Designing a nanobody against RNA 2',3'-cyclic phosphodiesterase

Target, RNA 2',3'-cyclic phosphodiesterase from Bacillales: MISPEKATETPSNAQTSSEMYRLFVGIQLPPDIQRELEKWKGSLQKVLPFQKWTHPQDVHVTLSFLGDASAETANALAIELRQLAAATLPLTLHAEGLGVFGPPAAPSILWAGVAGDLDALAALQREVAGACARHGFPAEARAYRPHLTLARRYRTAAGPFSRAALAVGAPSGGWPVWRVEDIVLYRSHLGRQPAYEPLGVFPFREK

Starting nanobody, numbered sequentially along the chain: QVQLVESGGGLVQPGRSLRLSCAASGYRIYRYYMAWYRQAPGKQRELVASIYWDGDTDYADSVKGRFTISRDNGKNTVYLQMNSLKPEDTAVYYCNVDEPDYWGQGTQVTVSS

In silico complex, binder last:
Amino acid sequence: MISPEKATETPSNAQTSSEMYRLFVGIQLPPDIQRELEKWKGSLQKVLPFQKWTHPQDVHVTLSFLGDASAETANALAIELRQLAAATLPLTLHAEGLGVFGPPAAPSILWAGVAGDLDALAALQREVAGACARHGFPAEARAYRPHLTLARRYRTAAGPFSRAALAVGAPSGGWPVWRVEDIVLYRSHLGRQPAYEPLGVFPFREK
Amino acid sequence: QVQLVESGGGLVQPGRSLRLSCAASGYRIYRYYMAWYRQAPGKQRELVASIYWDGDTDYADSVKGRFTISRDNGKNTVYLQMNSLKPEDTAVYYCNVDEPDYWGQGTQVTVSS
Repeated sequence: MISPEKATETPSNAQTSSEMYRLFVGIQLPPDIQRELEKWKGSLQKVLPFQKWTHPQDVHVTLSFLGDASAETANALAIELRQLAAATLPLTLHAEGLGVFGPPAAPSILWAGVAGDLDALAALQREVAGACARHGFPAEARAYRPHLTLARRYRTAAGPFSRAALAVGAPSGGWPVWRVEDIVLYRSHLGRQPAYEPLGVFPFREK
Repeated sequence: QVQLVESGGGLVQPGRSLRLSCAASGYRIYRYYMAWYRQAPGKQRELVASIYWDGDTDYADSVKGRFTISRDNGKNTVYLQMNSLKPEDTAVYYCNVDEPDYWGQGTQVTVSS
């Protein structure tokens, strides 16, 4: 459920100025996993010259991008997300491997792969995408590729990107493993760090 | 099925402005990274500006303060507003999306007195 303070608007303000939220639904990382990824990020920064590295509280697995939505739409979606989460059993994921998106010589995104309960993750993603579609955000045409965005904008001043640079080793403690017990409706804030505000956290079925 | 079509290029004098457009079809731009690149004769293609799904933007140092990337989700179009144009900005400008990696055919911008 969205926080009462975040969901509350006076009727006159909602009617006259209609604030639009940039929303997505995702899976958050526990604080200990955030700390492990932050340590590993430090090692990656030494060998992968990307411009912007994701704040540890902003690292997540995206389930669905929505775009701009009214507070009314966000509240209605939150009700459905709580219901679907309550019918979902926890799943286990871990980070695994590195990849990039974007032009081969100048990638736009550096990401860590996601492994573990991938069939359950794909099923969850389909349910979330369905809920978003019912609220006016049609499902993606392209295949779902779960990942953890680590950095944006490769710096070409260091020379063209080579995929050989991705041959860095796993974190010293191994790939982080975590249990997913909820989904989150996030609002994105430009110019802030961390940029992503949880509007609602929707717990899974406990057992 | 994905198509990116650039427009808005032309010949202008230094100090003038142009607005480039990149119309997309086959997917919704607001869910993706989109970028403008440029390539001058004899040079490698370089990033000019980019916009991420969450609205965050990046700019090459040579264009900061002069160029602005934006998008109109209703028109499924990304824009590059280019102010205070310099001869060094002369290039073919390309629109790009990062997943999948698609490019438009480019639009020529020439800044010359």

All structures and binding effects described here are computed estimates that only experiments could confirm.

Candidate 1. What happens when the binder's CDR1 loop takes Arg31Gly and Tyr32Ile together? Arg31 forms a salt bridge with target Glu140 and hydrogen bonds to the backbone of target Phe65 and Pro138, while Tyr32 hydrogen bonds to target Glu140 and Arg142. Prediction: The candidate comes out far behind the starting design, which remains the current lead. The binder shifts, Gly31 only grazes Phe65, and Ile32 rests against Arg142 without hydrogen bonding. Losing this polar network probably explains the drop, though the two replacements' shares cannot be separated here.

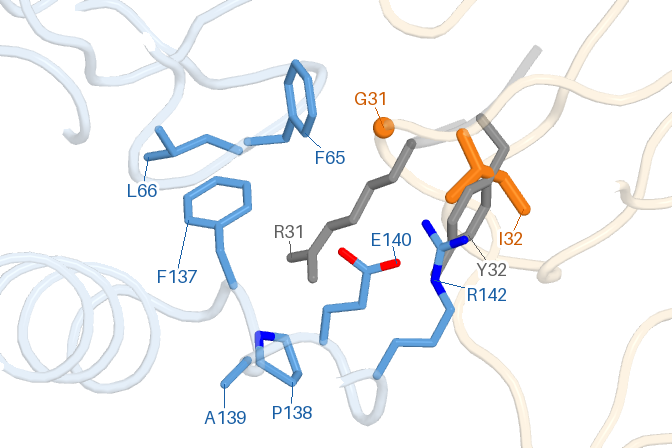
Arg31Gly and Tyr32Ile near target Phe65, Pro138, Glu140 and Arg142, with old side chains in gray, new ones in orange and target residues in blue. The close-ups each come from a single predicted structure, whose polar contacts are dashed; a bond that most other predictions lack is treated as absent in the text.

Candidate 2. How does the binder fare with Asp54Gln in CDR2 and Asn96Ile in CDR3? Asp54 makes a salt bridge to target Arg152 and a hydrogen bond to target Tyr196; Asn96 just brushes target Pro103. Prediction: Predicted affinity decreases sharply, and no reliable binding arrangement emerges. Disturbing the aspartate's contacts is a plausible cause, but Asn96Ile may also contribute.

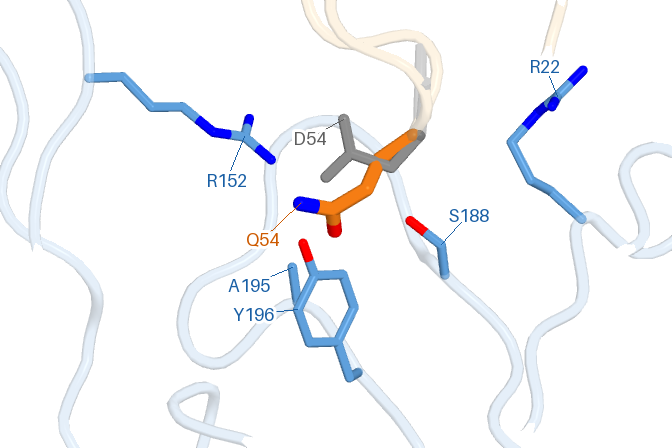
Asp54Gln, laid onto the earlier design's pose, near target Arg22, Arg152 and Tyr196.

Candidate 3. What does Asp98Leu do in CDR3? Binder Asp98 hydrogen bonds to target Ser108 and, backbone to backbone, to target Gly102. Prediction: Predicted affinity is essentially unchanged, and the current lead stays. Leu98 gives up both bonds and lies against target Phe101 and Gly102, while a few contacts change elsewhere. The new nonpolar packing may roughly repay the lost polar interactions.

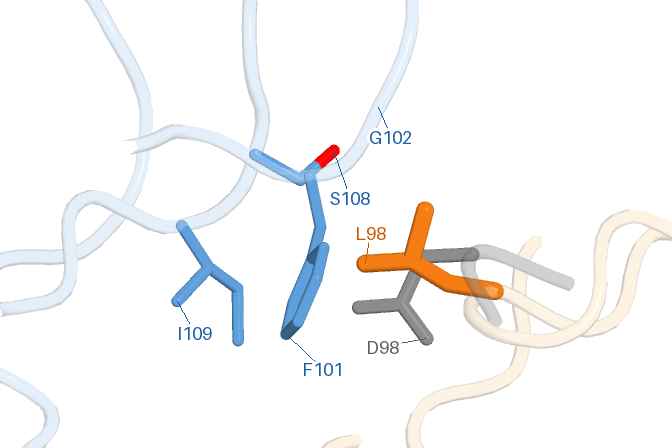
Asp98Leu with target Phe101, Gly102, Ser108 and Ile109.

Candidate 4. Binder Pro100, in CDR3, makes only glancing contact with target Arg142, so what follows from Pro100Tyr? Prediction: The replacement is computed to be unfavorable. Tyr100 finds no stable partner, and neighboring binder Glu99 loses its backbone hydrogen bond to Arg142. Proline restricts backbone motion, so it may be holding the loop in a useful shape.

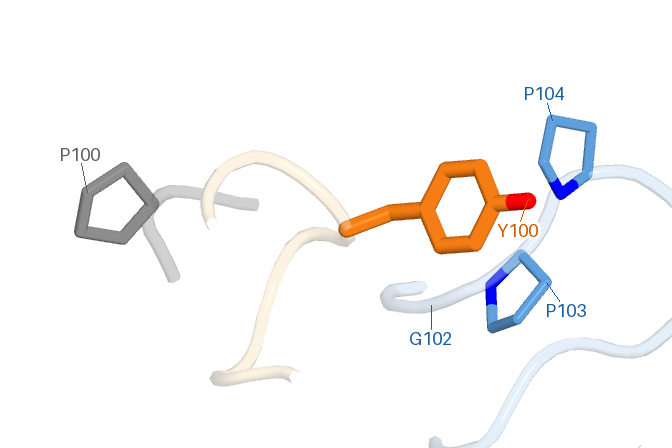
Pro100Tyr near target Gly102, Pro103 and Pro104, with the old binder laid onto the new pose.

Candidate 5. What is the effect of Asp54Glu, which keeps the negative charge and lengthens the side chain by one carbon? In the binder's CDR2, Asp54 engages target Arg152 and Tyr196. Prediction: This candidate falls far behind the current lead and cannot be placed on the target with confidence. Charge alone appears insufficient; the site probably depends on a carboxylate held at aspartate's shorter reach.

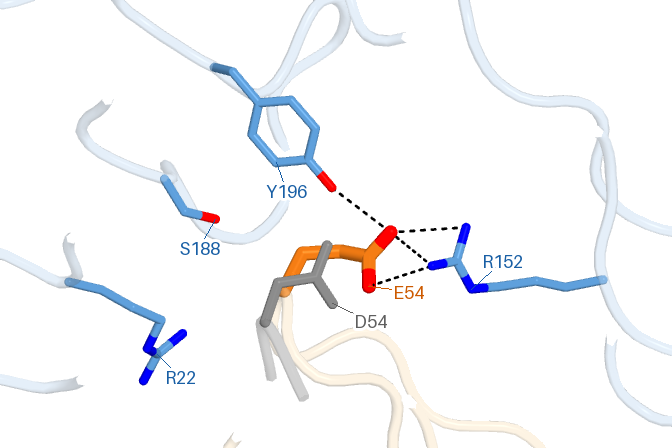
Asp54Glu with target Arg22, Arg152, Ser188 and Tyr196.

Candidate 6. How does Tyr59Lys in CDR2 affect the complex? Binder Tyr59 hydrogen bonds to target Arg153 through its backbone. Prediction: Predicted affinity decreases. Lys59 keeps that bond and binder Glu99 gains a salt bridge to target Arg142, but binder Leu47 and Asp58 lose their packing against target Arg153 and Lys52, respectively. An added positive charge may be unwelcome beside these basic target residues.

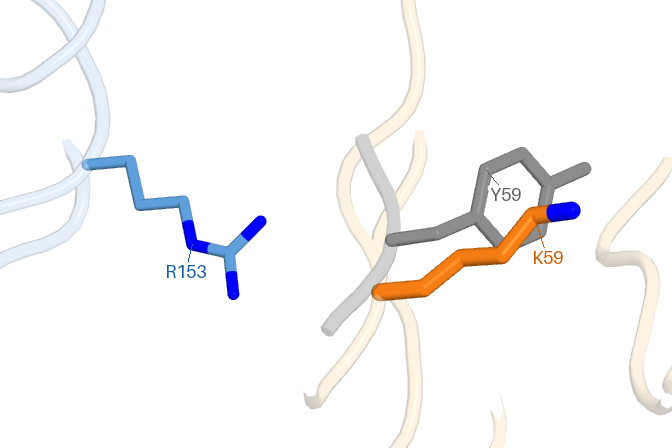
Tyr59Lys beside target Arg153.

Candidate 7. What if Asp54Ser puts a small hydroxyl side chain where the binder's aspartate meets target Arg152 and Tyr196? Prediction: The change is computed to be strongly unfavorable, leaving no dependable model of the complex. Serine can hydrogen bond but cannot form a salt bridge. Together with the glutamine and glutamate candidates, this suggests that position 54 needs both the charge and the length of aspartate.

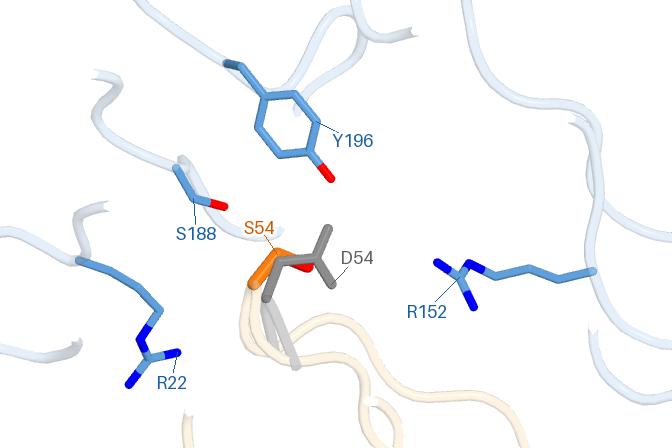
Asp54Ser with target Arg22, Arg152, Ser188 and Tyr196.

Candidate 8. Where does Glu99Ile in CDR3 leave the binder? Glu99 lies against target Phe101 and Arg142, bonds to the latter through its own backbone, and forms a salt bridge with target Arg145. Prediction: Predicted affinity decreases greatly, and the binder's placement becomes uncertain. Isoleucine might suit the phenylalanine, but it offers the two arginines no countercharge, which is likely the more important role.

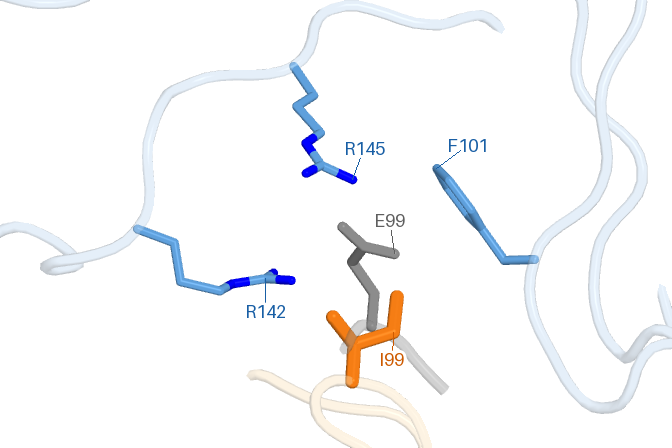
Glu99Ile with target Phe101, Arg142 and Arg145.

Candidate 9. What comes of lengthening a CDR3 acid with Asp101Glu? Binder Asp101 only skims the target loop of Gly102, Pro103 and Pro104. Prediction: The candidate comes out ahead and becomes the current lead, carrying Glu101 forward. The glutamate touches the same loop just as lightly, while binder Tyr52 gains packing against target Ile109. The contacts at position 101 do not explain the gain.

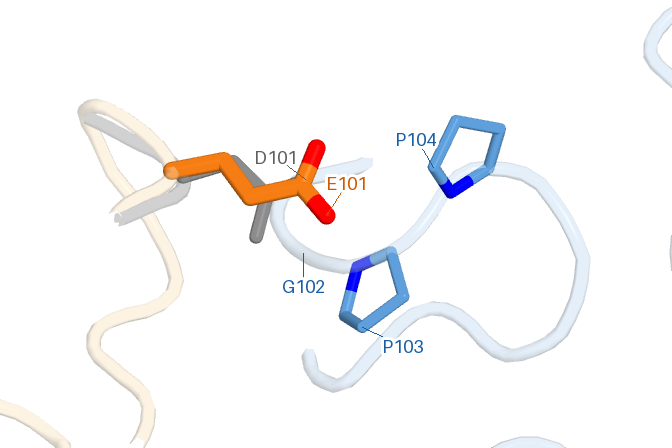
Asp101Glu beside target Gly102, Pro103 and Pro104.

Candidate 10. How do Asp56Ser in CDR2 and Glu99Ala in CDR3 perform together? Binder Asp56 forms salt bridges with target Lys52 and Arg152, and binder Glu99 contacts target Phe101, Arg142 and Arg145. Prediction: The pair is computed to be highly unfavorable, with no trustworthy pose. Removing acids from two basic patches probably costs too much electrostatic attraction, although the effect of Asp56Ser alone is unknown.

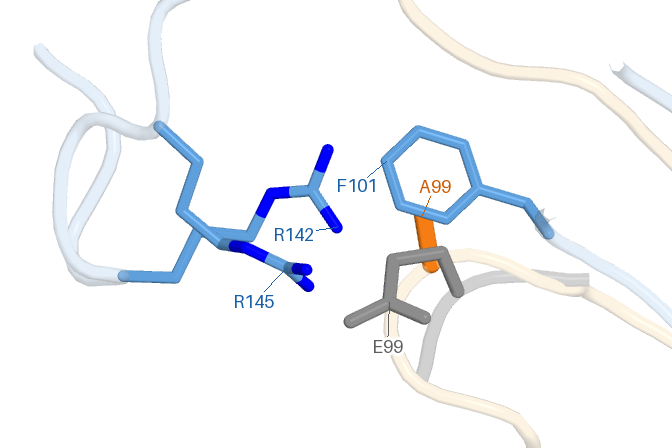
Glu99Ala with target Phe101, Arg142 and Arg145.

Candidate 11. What does Asp58Ser bring to CDR2? Binder Asp58 pairs with the charge of target Lys52 and rests against target Arg153. Prediction: Predicted affinity decreases. Ser58 still touches Arg153, but the salt bridge is gone. Contacts also rearrange in CDR1, where binder Tyr32 loses its hydrogen bond to target Glu140. An acid seems better matched to this positively charged surface.

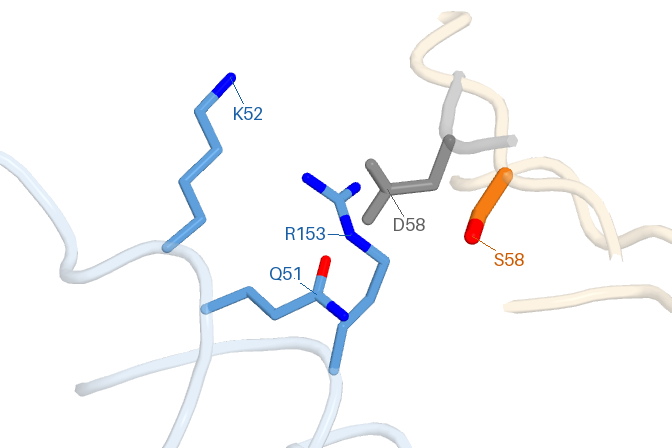
Asp58Ser with target Gln51, Lys52 and Arg153.

Candidate 12. What happens with Arg28Leu in CDR1 and Glu101Tyr in CDR3? In the current lead, Arg28 has no lasting target contact, and Glu101 lightly touches target Gly102, Pro103 and Pro104. Prediction: Predicted affinity increases, and both replacements pass into the current lead. Leu28 meets target Glu140 and Tyr101 settles against the Gly102 to Pro104 loop, although binder Trp103 loses its packing with target Pro103. Aromatic rings often stack well on prolines, which may help here, but neither replacement can be credited alone.

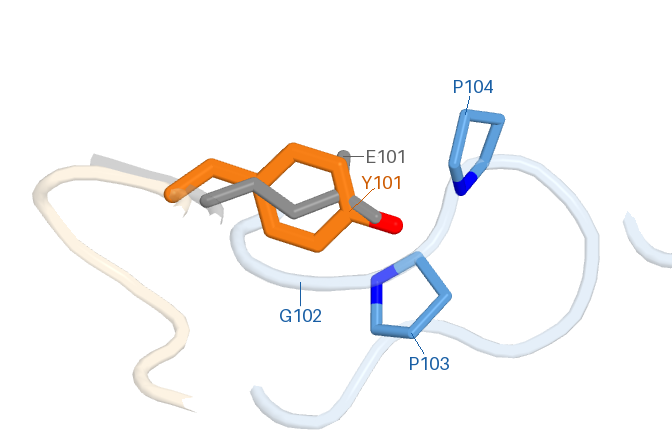
Glu101Tyr beside target Gly102, Pro103 and Pro104.

Candidate 13. What is the result of removing a single CDR1 hydroxyl with Tyr32Phe? Binder Tyr32 both touches and hydrogen bonds to target Glu140 and Arg142. Prediction: The candidate comes out behind the current lead. Phe32 preserves the packing but makes neither bond, and binder Leu28 loses contact with Glu140. Since the ring stays against both partners, the hydroxyl's hydrogen bonds are the likely difference.

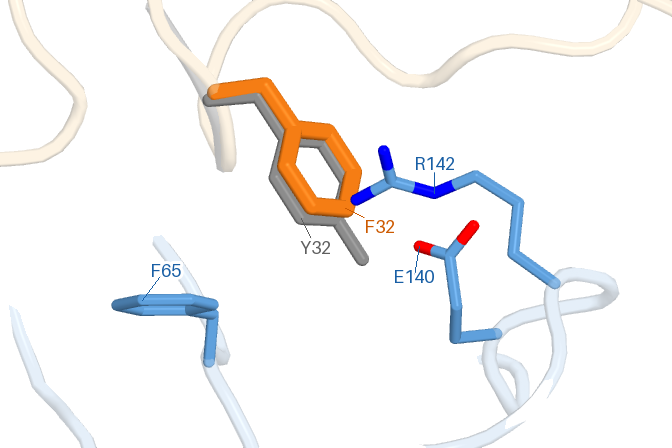
Tyr32Phe with target Phe65, Glu140 and Arg142.

Candidate 14. How does Arg31Gly behave on its own? In the current lead, Arg31 leans on target Phe65 and hydrogen bonds to the backbone of target Phe65 and Pro138. Prediction: It is computed to be unfavorable. Gly31 makes a backbone hydrogen bond to target Arg142 and some contacts appear elsewhere, but the arginine's interactions vanish and binder Trp53 loses its packing against target Phe24 and Tyr196. The long side chain may help seat both CDR1 and CDR2.

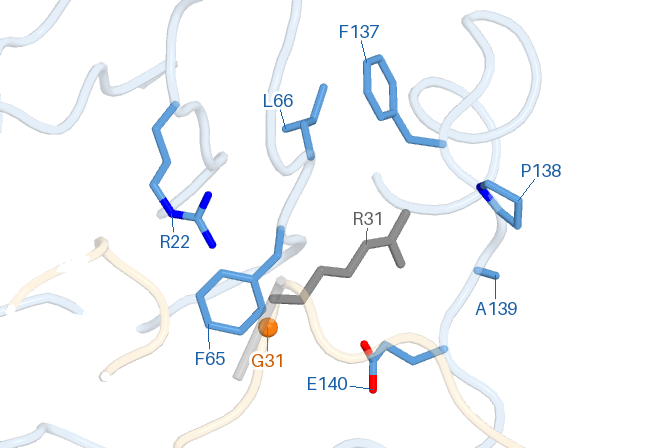
Arg31Gly near target Phe65, Pro138 and Glu140.

Candidate 15. Binder Tyr33, in CDR1, sits against target Ser108, so how does the smaller side chain of Tyr33Asn compare? Prediction: The replacement is computed to be favorable and joins the current lead. Asn33 itself only brushes target Ile109. Elsewhere, binder Tyr37 and Ser50 gain hydrogen bonds to target Arg153 and binder Trp103 returns to target Pro103, while binder Leu28 leaves target Glu140. The benefit may be indirect, with the missing ring letting other residues settle more closely.

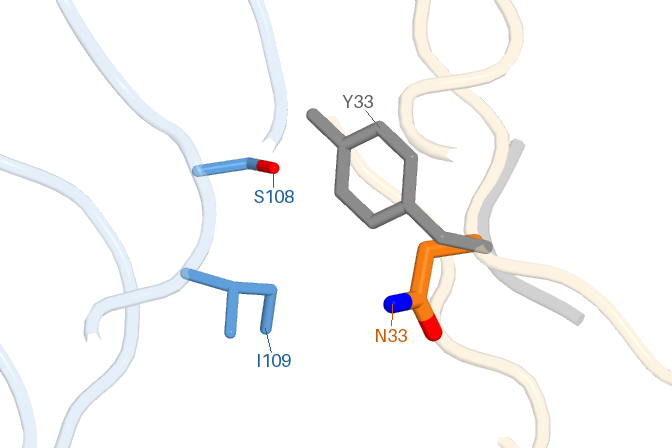
Tyr33Asn with target Ser108 and Ile109.

Candidate 16. What does Pro100Tyr do in this updated binder, where Pro100 now rests against target Arg142? Prediction: Predicted affinity decreases steeply. Tyr100 again finds no lasting contact, and the binder shifts. Hydrogen bonds from binder Tyr37 to target Arg153 and from binder Asp98 to target Ser108 disappear. These wider losses fit the idea that proline organizes CDR3.

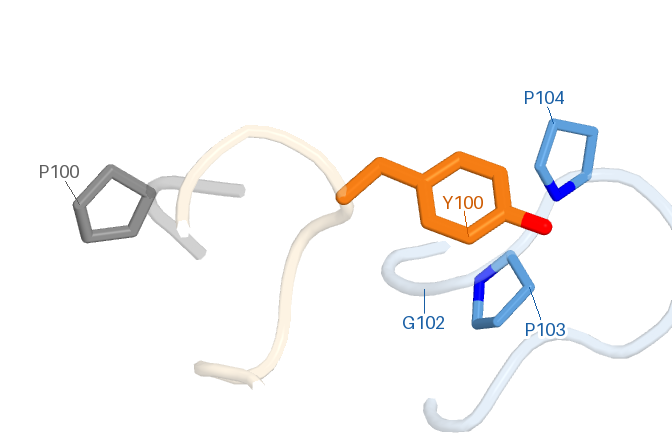
Pro100Tyr with target Gly102, Pro103 and Pro104, the old binder superimposed on the new pose.

Candidate 17. What about Pro100Leu, which offers target Arg142 a branched aliphatic side chain in place of the binder's proline ring? Prediction: This candidate comes out far behind. Leu100 hardly reaches Arg142. Target Arg153 gains a bond to the backbone of binder Tyr59 but loses its hydrogen bonds to binder Tyr37 and Ser50 and its salt bridge to binder Asp58. As with tyrosine, nonpolar bulk seems a poor substitute for proline's backbone constraint.

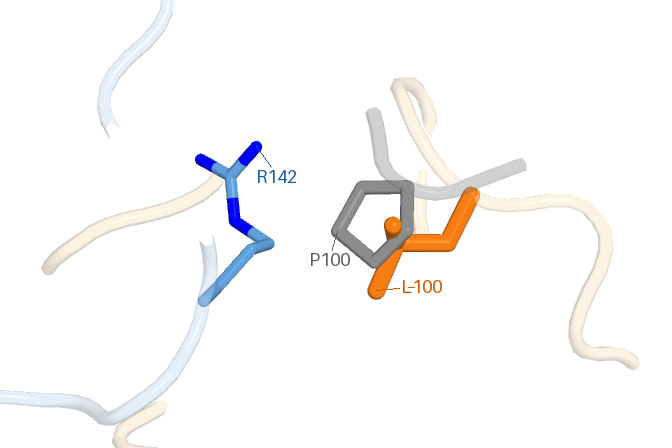
Pro100Leu beside target Arg142.

Candidate 18. How does the binder respond to Tyr32Phe in CDR1 with Glu99Gly in CDR3? Tyr32 hydrogen bonds to target Glu140 and touches target Arg142; Glu99 meets target Phe101 and forms salt bridges with target Arg142 and Arg145. Prediction: Predicted affinity decreases by a wide margin. Phe32 lies against Glu140 without the bond, Gly99 has no stable partner, and the polar contacts of target Arg153 change as in candidate 17. Both replacements probably contribute, given the earlier single replacements at these positions.

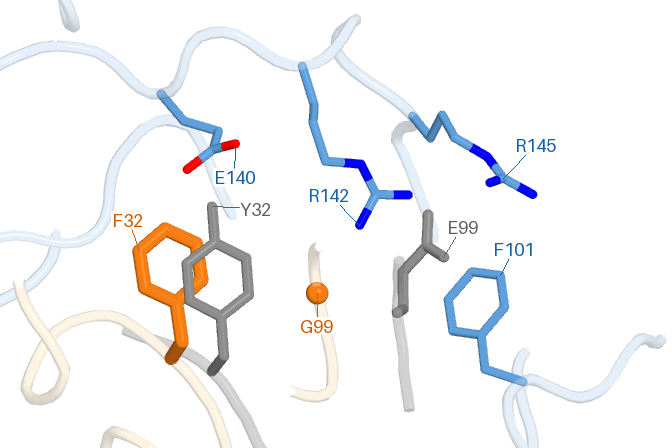
Tyr32Phe and Glu99Gly with target Phe101, Glu140, Arg142 and Arg145.

The best design overall is candidate 15, which carries Arg28Leu, Tyr33Asn and Asp101Tyr, the last by way of glutamate. It comes out far ahead of the starting nanobody in the prediction, and its interface is modelled with confidence.

Final sequence: QVQLVESGGGLVQPGRSLRLSCAASGYLIYRYNMAWYRQAPGKQRELVASIYWDGDTDYADSVKGRFTISRDNGKNTVYLQMNSLKPEDTAVYYCNVDEPYYWGQGTQVTVSS

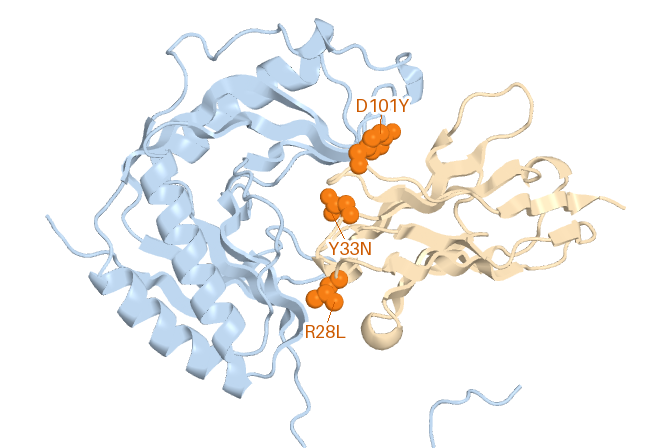
The whole final complex, with the target in pale blue, the binder in pale orange and the side chains that differ from the start as orange spheres.

Against this target, the predictions favor a binder that meets basic patches with well-placed acids. The clearest cases are binder Asp54, facing target Arg152 and Tyr196, and binder Glu99, facing target Arg142 and Arg145. Binder Asp58 is also preferred to serine near target Lys52 and Arg153. Binder Asp56 bridges target Lys52 and Arg152, though its contribution is never isolated.

Around those acids, the predictions favor keeping the binder's Arg31 and the hydroxyl of Tyr32 for hydrogen bonding, and Pro100, probably for loop shape. Binder Trp53, never replaced, supplies aromatic packing against target Phe24, Phe65 and Tyr196. The smaller asparagine is preferred to tyrosine at binder position 33, and position 98 accepts either aspartate or leucine. Tyrosine at binder position 101 appears to suit the target's proline loop, although its computed gain comes jointly with Arg28Leu.

The replacements to avoid, on these predictions, are those that neutralize the binder's acids at 54, 58 or 99, lengthen Asp54, put lysine at 59, strip the hydrogen-bonding groups from 31 and 32, or trade Pro100 for a larger side chain.